User: How does this 78-residue minibinder sit on its target, a 2Fe-2S ferredoxin-type domain-containing protein?

Target: MEKELKNINFTVIENGIQIPITTRHGSYPNLMYLLKEELQLESFGECGGVGRCATCVVKTSGITGNSAVKDRNEPATLSKLGFNEANIRLSCQIYITADLNGAEIKILEI

Starting design: HMEMFLQMMGGNLDAQDLNIIRQIRALEAELDNMPPPAALGESPEGRAIRKEREKIERRIARLYLYLYIWYRHKLAAQ

Predicted starting complex, target first:
């Protein structure tokens, strides 16, 4: 009950701008949809299902709990895109939970 | 939009407000240096310039959204 009522607060970084986000548990299917809808990023996640572009790839810090653990296929997908660092994630594999509280999400420039 | 935002803020702009405004002004200057929409035809060149103008305009719209998000953030901190 209390956890479902609490706001989830995190920060998105784009082009040198800190964009504070306040949301609720499960407000979007995953972080990719949240970023696309809240920040009006029309091109974001365009190739998310095919693994050929970095349009849903983000750099993260401060994510905790189970959300900090990459999904089973995520490392292979990221490796095909040229990313092997632990803090580089597919935003479509990160869910909207309290694990995001206090996190920073940096949108990678193309 | 800028005039309305400035009235809402009452002159209380912080460093991030100014950073976002600078980026908006730079993009507006880019648009001013491009052919206006009325001067564009339906050639491949005219269509390409129209798409570039739209891309810049969408980025400006997002920067205004970021000003609003930052404004709400500061109000919640009061």
């Amino acid at each position: 009950m209390e956890k479902e009522l609490k706001n989830i607060n995190f920060t998105v970084i784009e082009n040198g701008i800190q964009i504070p986000i306040t949301t609720r548990h499960g407000s979007y299917p995953n972080l990719m949809y949240l970023l696309k809808e809240e920040l009006q990023l029309e091109s974001f996640g365009e190739c998310g299902g095919v693994g050929r572009c970095a349009t849903c790839v983000v750099k993260t810090s401060g994510i905790t709990g189970n959300s900090a653990v990459k999904d089973r296929n995520e490392p292979a997908t990221l490796s095909k895109l040229g990313f092997n660092e632990a803090n580089i994630r597919l935003s479509c594999q990160i869910y909207i939970t309290a694990d995001l509280n206090g996190a920073e999400i940096k949108i990678l420039e193309i | 939009h800028m005039e309305m935002f400035l009235q809402m803020m009452g002159g209380n702009l912080d460093a991030q407000d100014l950073n976002i405004i600078r980026q908006i002004r730079a993009l507006e200057a880019e648009l001013d240096n491009m052919p206006p929409p009325a001067a564009l035809g339906e050639s491949p060149e005219g269509r390409a310039i129209r798409k570039e103008r739209e891309k810049i305009e969408r980025r400006i719209a997002r920067l205004y959204l970021y000003l609003y998000i930052w404004y709400r953030h500061k109000l919640a901190a009061q």

Expert: Its second helix lies along target residues N15 to Q18, with binder Q16, N19 and Q23 hydrogen-bonding to their backbone. Its third helix covers the target's hydrophobic I17, I19, P20 and L39 and forms salt bridges with E14 and E42. All structures and binding effects here are computed predictions, not laboratory measurements.

User: The first candidate combines N19L, G41S and R59W. Binder N19 bonds to target G16, while G41 and R59 make no steady contact. Would it outcompete the starting design?

Expert: No, it would plausibly lose by a wide margin. No reliable binding pose emerges, and no single edit can be blamed. The starting design remains the current lead.

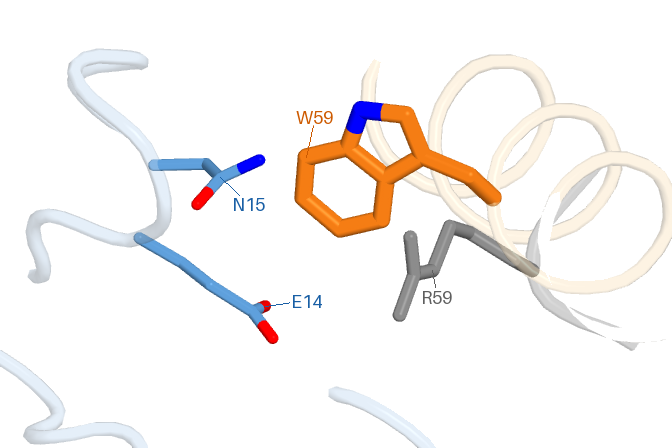
R59W beside target E14 and N15, with the old side chain gray, the new one orange and target residues blue. Here and below, any dashes link polar atoms that lie close in one sampled model; the discussion ignores those that don't recur across predictions.

User: Tell me plainly whether R72K, at a third-helix position without steady target contact, helps or harms binding.

Expert: It helps in the prediction, and is carried forward. The lysine makes no steady contact either, so the interface doesn't explain the gain.

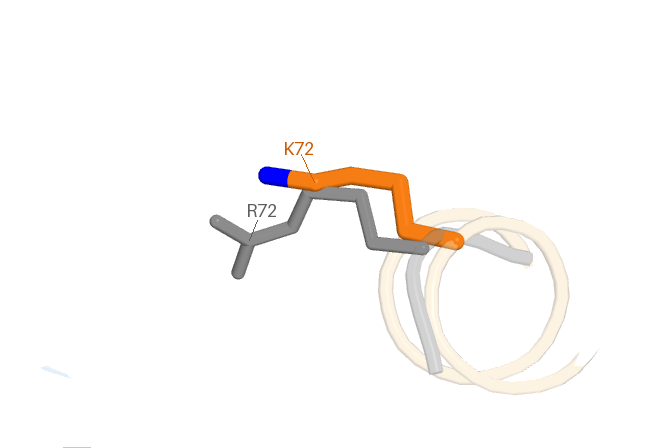
R72K, with no target residue close enough to draw.

User: Binder Q16 touches target I17 and Q18, R62 pairs with target E14, and Y66 bonds to E14 amid the hydrophobic patch. Assess whether Q16N, R62S and Y66W together damage binding.

Expert: They do; predicted binding suffers badly, with no convincing pose. Disturbing three interface residues probably removes too much support, though their shares can't be separated.

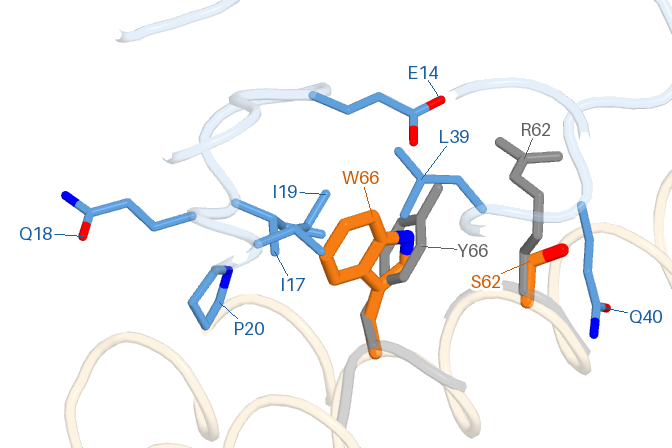
Y66W and R62S laid onto the earlier pose, near target E14, I17, I19 and L39.

User: Do N19L, L27A and D32A, all in the second helix, reduce the binder's hold? Only N19 has a steady contact, with the backbone of target G16.

Expert: No, the modelled hold becomes firmer, and all three join the current lead. Binder L19 trades the hydrogen bond for packing against target I17, but any of the edits could be responsible.

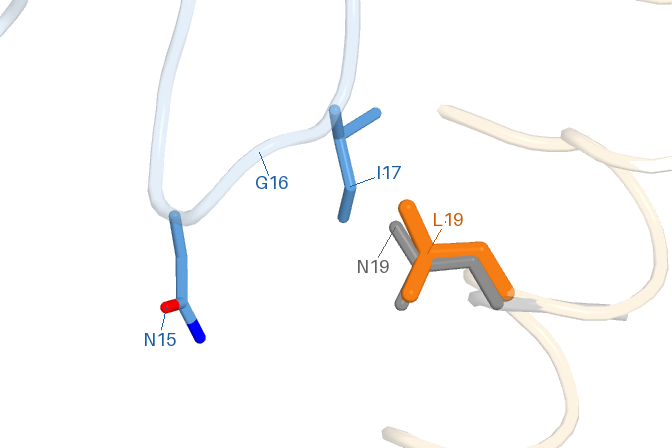
N19L beside target N15, G16 and I17.

User: H1Q changes the binder's first residue, which has no lasting target contact. In which direction does binding move, if any?

Expert: Upward, by prediction, so H1Q is kept. The glutamine gains no contact and binder R62 loses its packing against target L39, leaving the improvement unexplained.

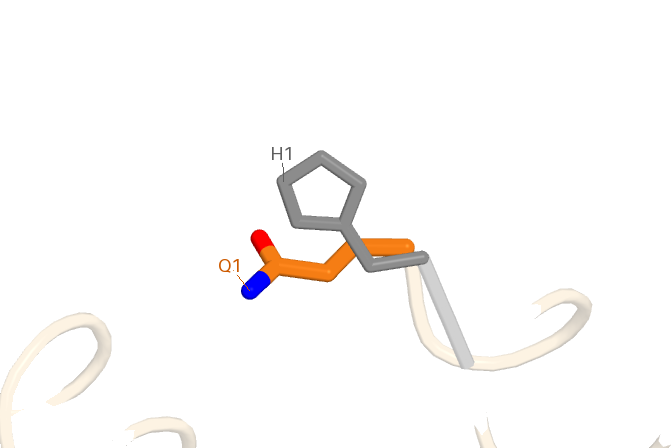
H1Q, with no target residue near enough to show.

User: In the third helix, R58 grazes target E42, R62 meets target E14, Q40 and L41, and L63 brushes target I17. Is a candidate with R58D, R62K and L63F stronger or weaker than the current lead?

Expert: Much weaker, as modelled. Binder K62 keeps the salt bridge and F63 rests on target N15 and I17, but the old packing at binder positions 16 and 62 disappears. D58 also puts an acid near target E42, which may contribute.

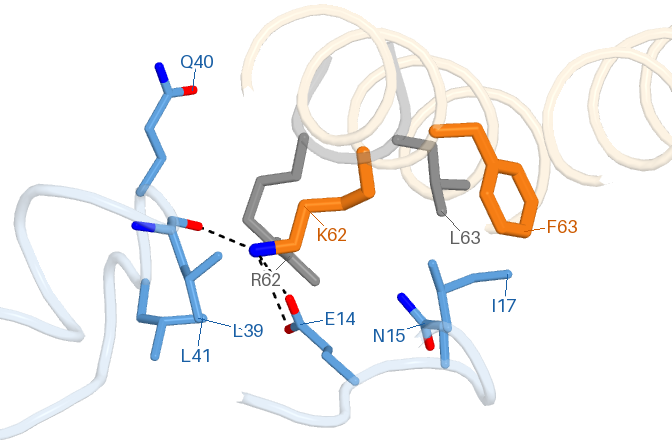
R62K and L63F among target E14, N15, I17 and L39 to L41.

User: Would a candidate with Q16H, L19T and R62N outcompete the current lead? Binder Q16 and L19 cover target G16 to Q18, and R62 pairs with target E14.

Expert: No, it is expected to lose heavily, and it finds no dependable pose. Asparagine cannot replace the salt bridge, though the other edits may matter too.

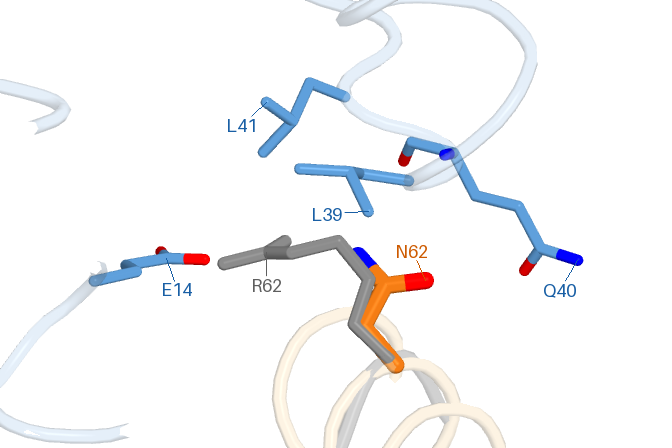
R62N laid onto the earlier pose, near target E14, L39, Q40 and L41.

User: Binder L65 lies against target L39 and Q40. Does L65T help or harm?

Expert: It harms predicted binding. Threonine only skims Q40, probably because it is too short and polar to cover L39 as leucine does.

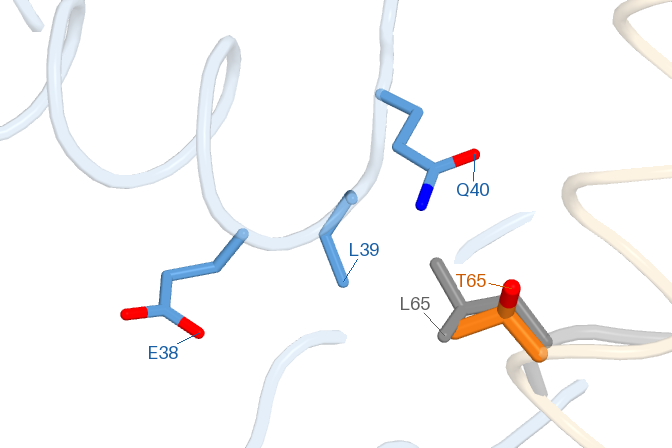
L65T facing target E38, L39 and Q40.

User: Binder L18, in the second helix, has no steady partner on the target. Does L18Q damage binding?

Expert: It doesn't; computed binding is about the same. The glutamine also stays out of the interface, which likely explains the tolerance. The edit isn't kept.

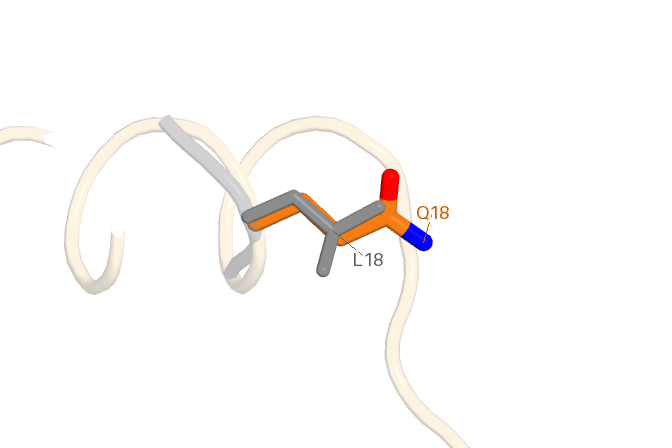
L18Q, with no target residue within drawing range.

User: Binder Y66 hydrogen-bonds to target E14 and nestles against I17, I19 and L39. Does Y66S loosen the hold?

Expert: Yes, the predicted hold is greatly reduced. Serine keeps only the I19 contact. It apparently can neither fill the ring's space nor carry its hydroxyl out to E14.

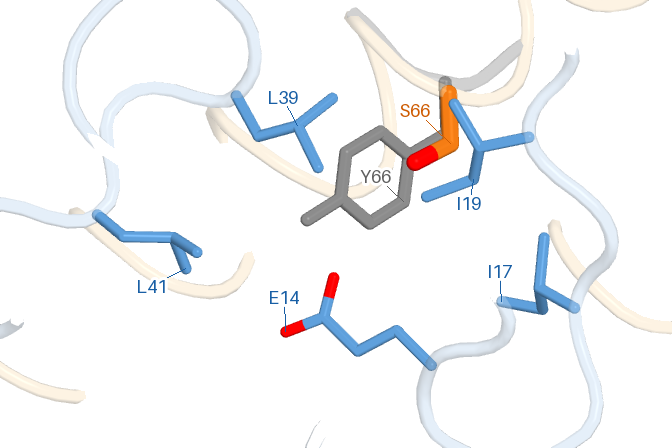
Y66S among target E14, I17, I19, L39 and L41.

User: Binder Q23 bonds to the backbone of target N15 and touches I17. Which way does Q23Y move binding?

Expert: Neither way appreciably, in the prediction. Tyrosine preserves both contacts and adds packing against N15, suggesting there is room for a ring but little to gain. The current lead keeps Q23.

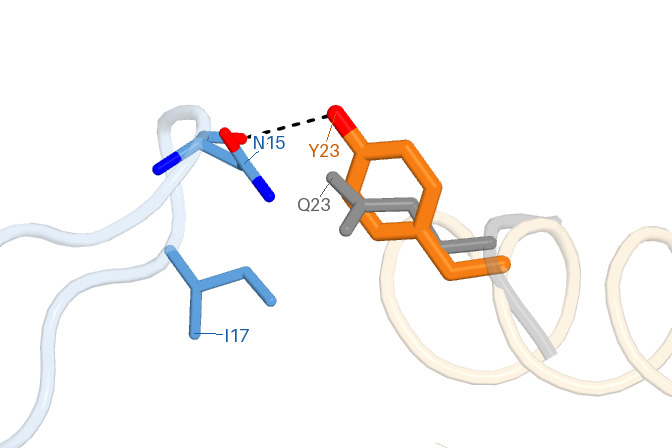
Q23Y beside target N15 and I17.

User: Binder L19 rests on target G16 and I17. Is the reversal L19N stronger or weaker?

Expert: Neither; it is modelled about on par, so L19 stays. Asparagine regains the G16 backbone bond, seemingly a fair trade for the packing. The earlier gain may therefore owe something to L27A or D32A.

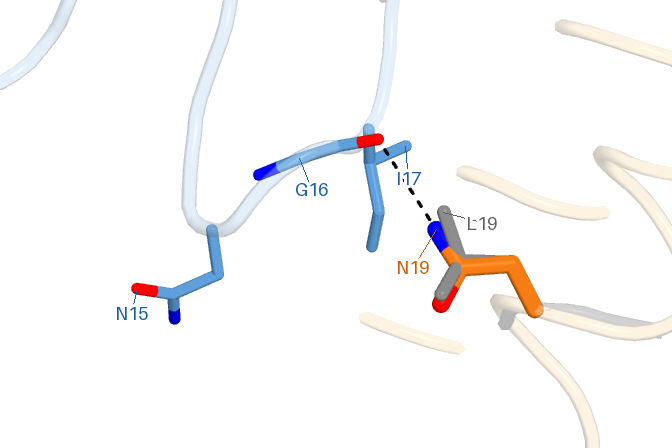
L19N beside target N15, G16 and I17.

User: Would L65V, replacing the leucine that covers target L39 and Q40, outcompete the current lead?

Expert: No, it is predicted to lose. Valine touches Q40 but loses L39. Since it is nonpolar and still falls short, as threonine does, leucine's reach or better helix-forming tendency probably matters.

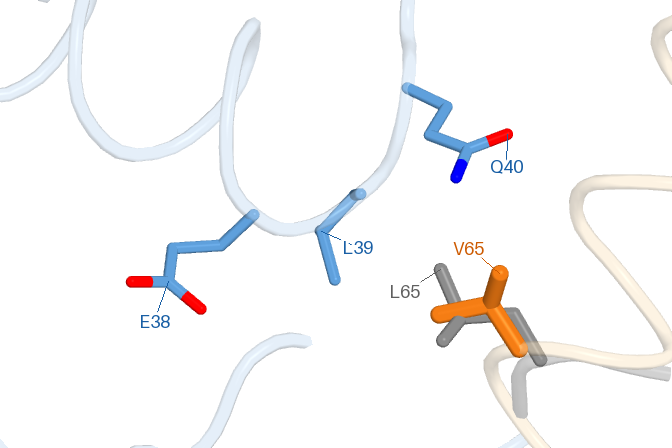
L65V facing target E38, L39 and Q40.

User: Binder R62 forms a salt bridge with target E14 and lies along Q40 and L41. Does R62H alone help or harm?

Expert: It harms modelled binding severely. Histidine bonds to the Q40 backbone, but the salt bridge goes, as does binder Y66's bond to target E14. Arginine's length and charge appear to organize this area.

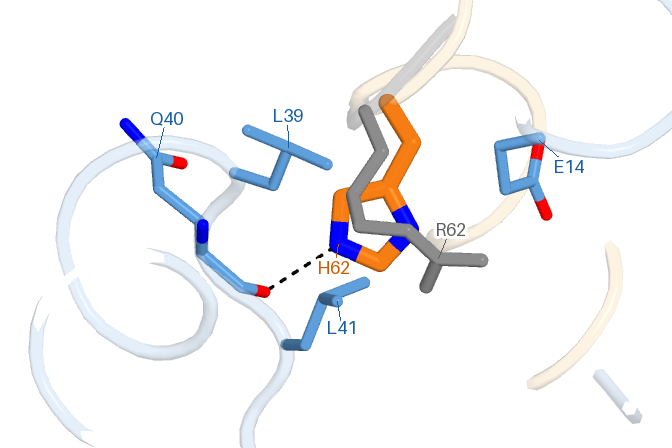
R62H near target E14, L39, Q40 and L41.

User: Assess whether L65Y, Y66R and W70R damage binding. Binder L65 covers target L39 and Q40, Y66 spans target E14 and the hydrophobic patch, and W70 rests on target P20.

Expert: They do; expected binding falls sharply, and the binder can't be placed with confidence. Two new charges facing a largely nonpolar surface are a plausible cause, though no edit is isolated.

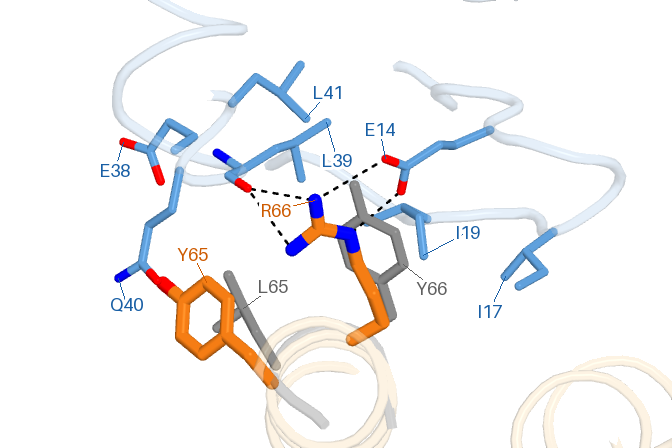
Y66R and L65Y near target E14, I17, I19, L39 and Q40.

User: Binder R59, in the third helix, makes no steady contact. Does R59W by itself reduce the hold?

Expert: No, the predicted hold becomes firmer, and W59 joins the current lead. Its broad ring lies against target E14 and N15, likely extending the buried surface, while binder Q23 gains a bond to N15. The first candidate's poor result may thus reflect G41S or that particular combination.

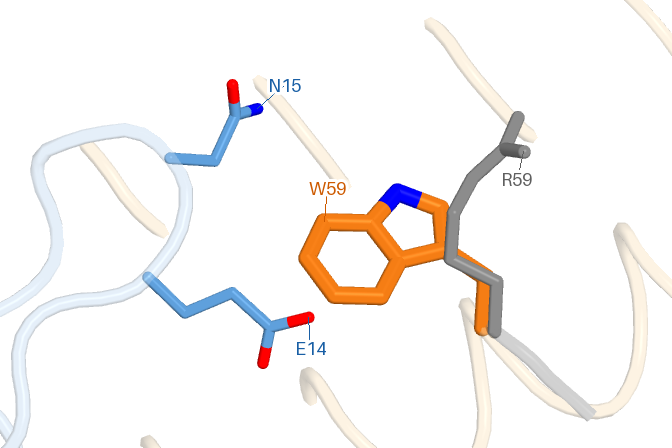
R59W beside target E14 and N15.

User: Y66K replaces the tyrosine touching target E14, I17, I19 and L39. In which direction does binding go?

Expert: Steeply downward, by prediction, with no trustworthy pose. Lysine could in principle pair with E14, but this result and the serine one suggest that the ring's packing is needed.

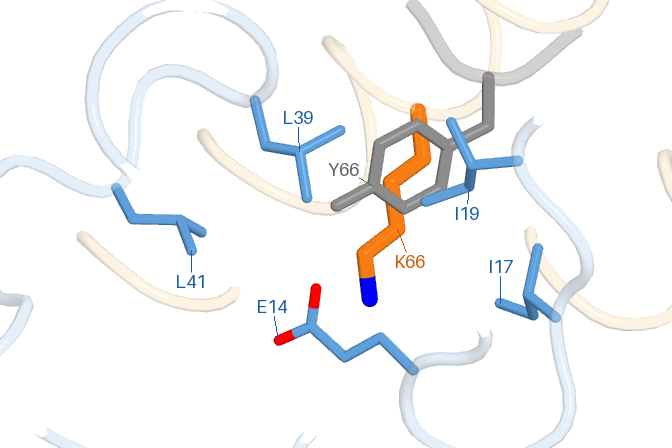
Y66K among target E14, I17, I19, L39 and L41.

User: Binder A38 sits in a loop without steady contact, W59 covers target E14 and N15, and W70 meets target P20. Is a candidate with A38E, W59R and W70R stronger or weaker?

Expert: Far weaker, as computed. Binder E38 and R59 make no steady contact, and R70 leaves target P20 for a backbone bond to Q18. Undoing W59 probably costs something, while the share of the other edits is uncertain.

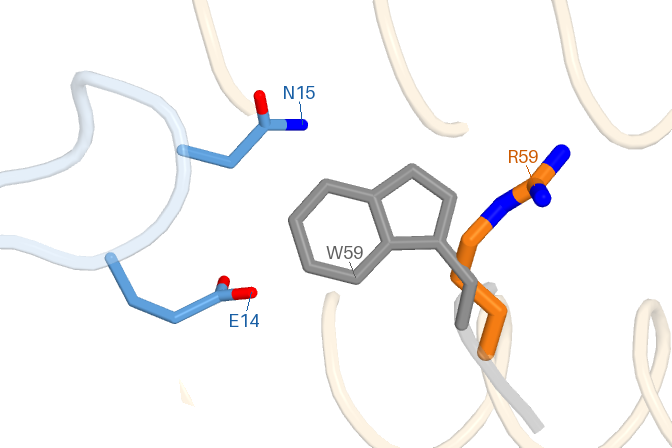
W59R beside target E14 and N15.

User: Binder Q16 lies against target Q18 and bonds to its backbone. Would Q16R outcompete the current lead?

Expert: No, it is predicted to lose badly. Arginine keeps the bond but not the packing, and binder L19 and I20 both lose target I17. The longer side chain may nudge the second helix out of place.

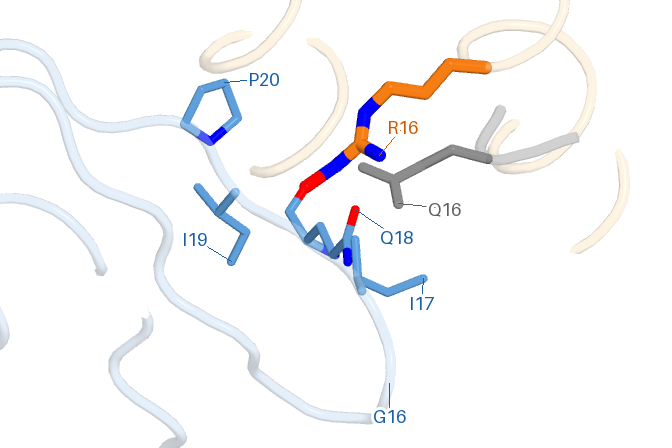
Q16R along target G16 to P20.

User: Which design comes out best overall?

Expert: The one carrying H1Q, N19L, L27A, D32A, R59W and R72K. It is predicted to bind far better than the start, with a confidently modelled interface.

Final design: QMEMFLQMMGGNLDAQDLLIIRQIRAAEAELANMPPPAALGESPEGRAIRKEREKIERWIARLYLYLYIWYKHKLAAQ

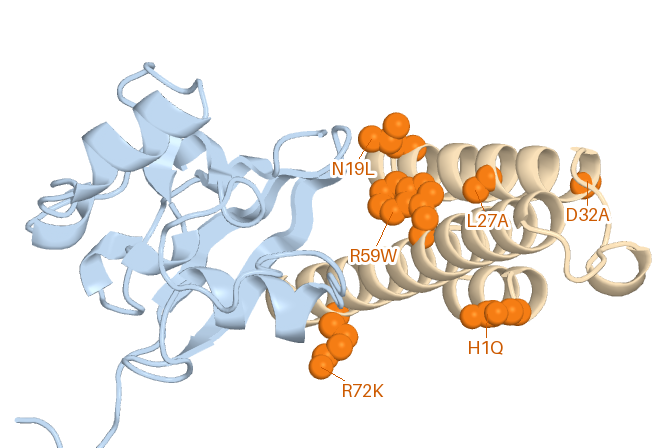
The final complex, with the target pale blue, the binder pale orange and side chains that differ from the start as orange spheres.

User: What does this target want from a binder?

Expert: The predictions favor arginine at binder position 62 to pair with target E14, and tyrosine at 66 to bond to that acid while covering target I17, I19 and L39. Around them, they favor leucine at 65 to reach target L39, tryptophan at 59 over target E14 and N15, and glutamine at 16 against the target's strand. Binder I69, W70 and H73 cover target P20, though none is edited alone. There is more freedom at binder position 19, which accepts leucine or asparagine, and at 23, which accepts glutamine or tyrosine.

The predictions argue against short, branched side chains at 65, replacing the ring at 66 with something small or charged, giving up arginine at 62, or introducing it at 16.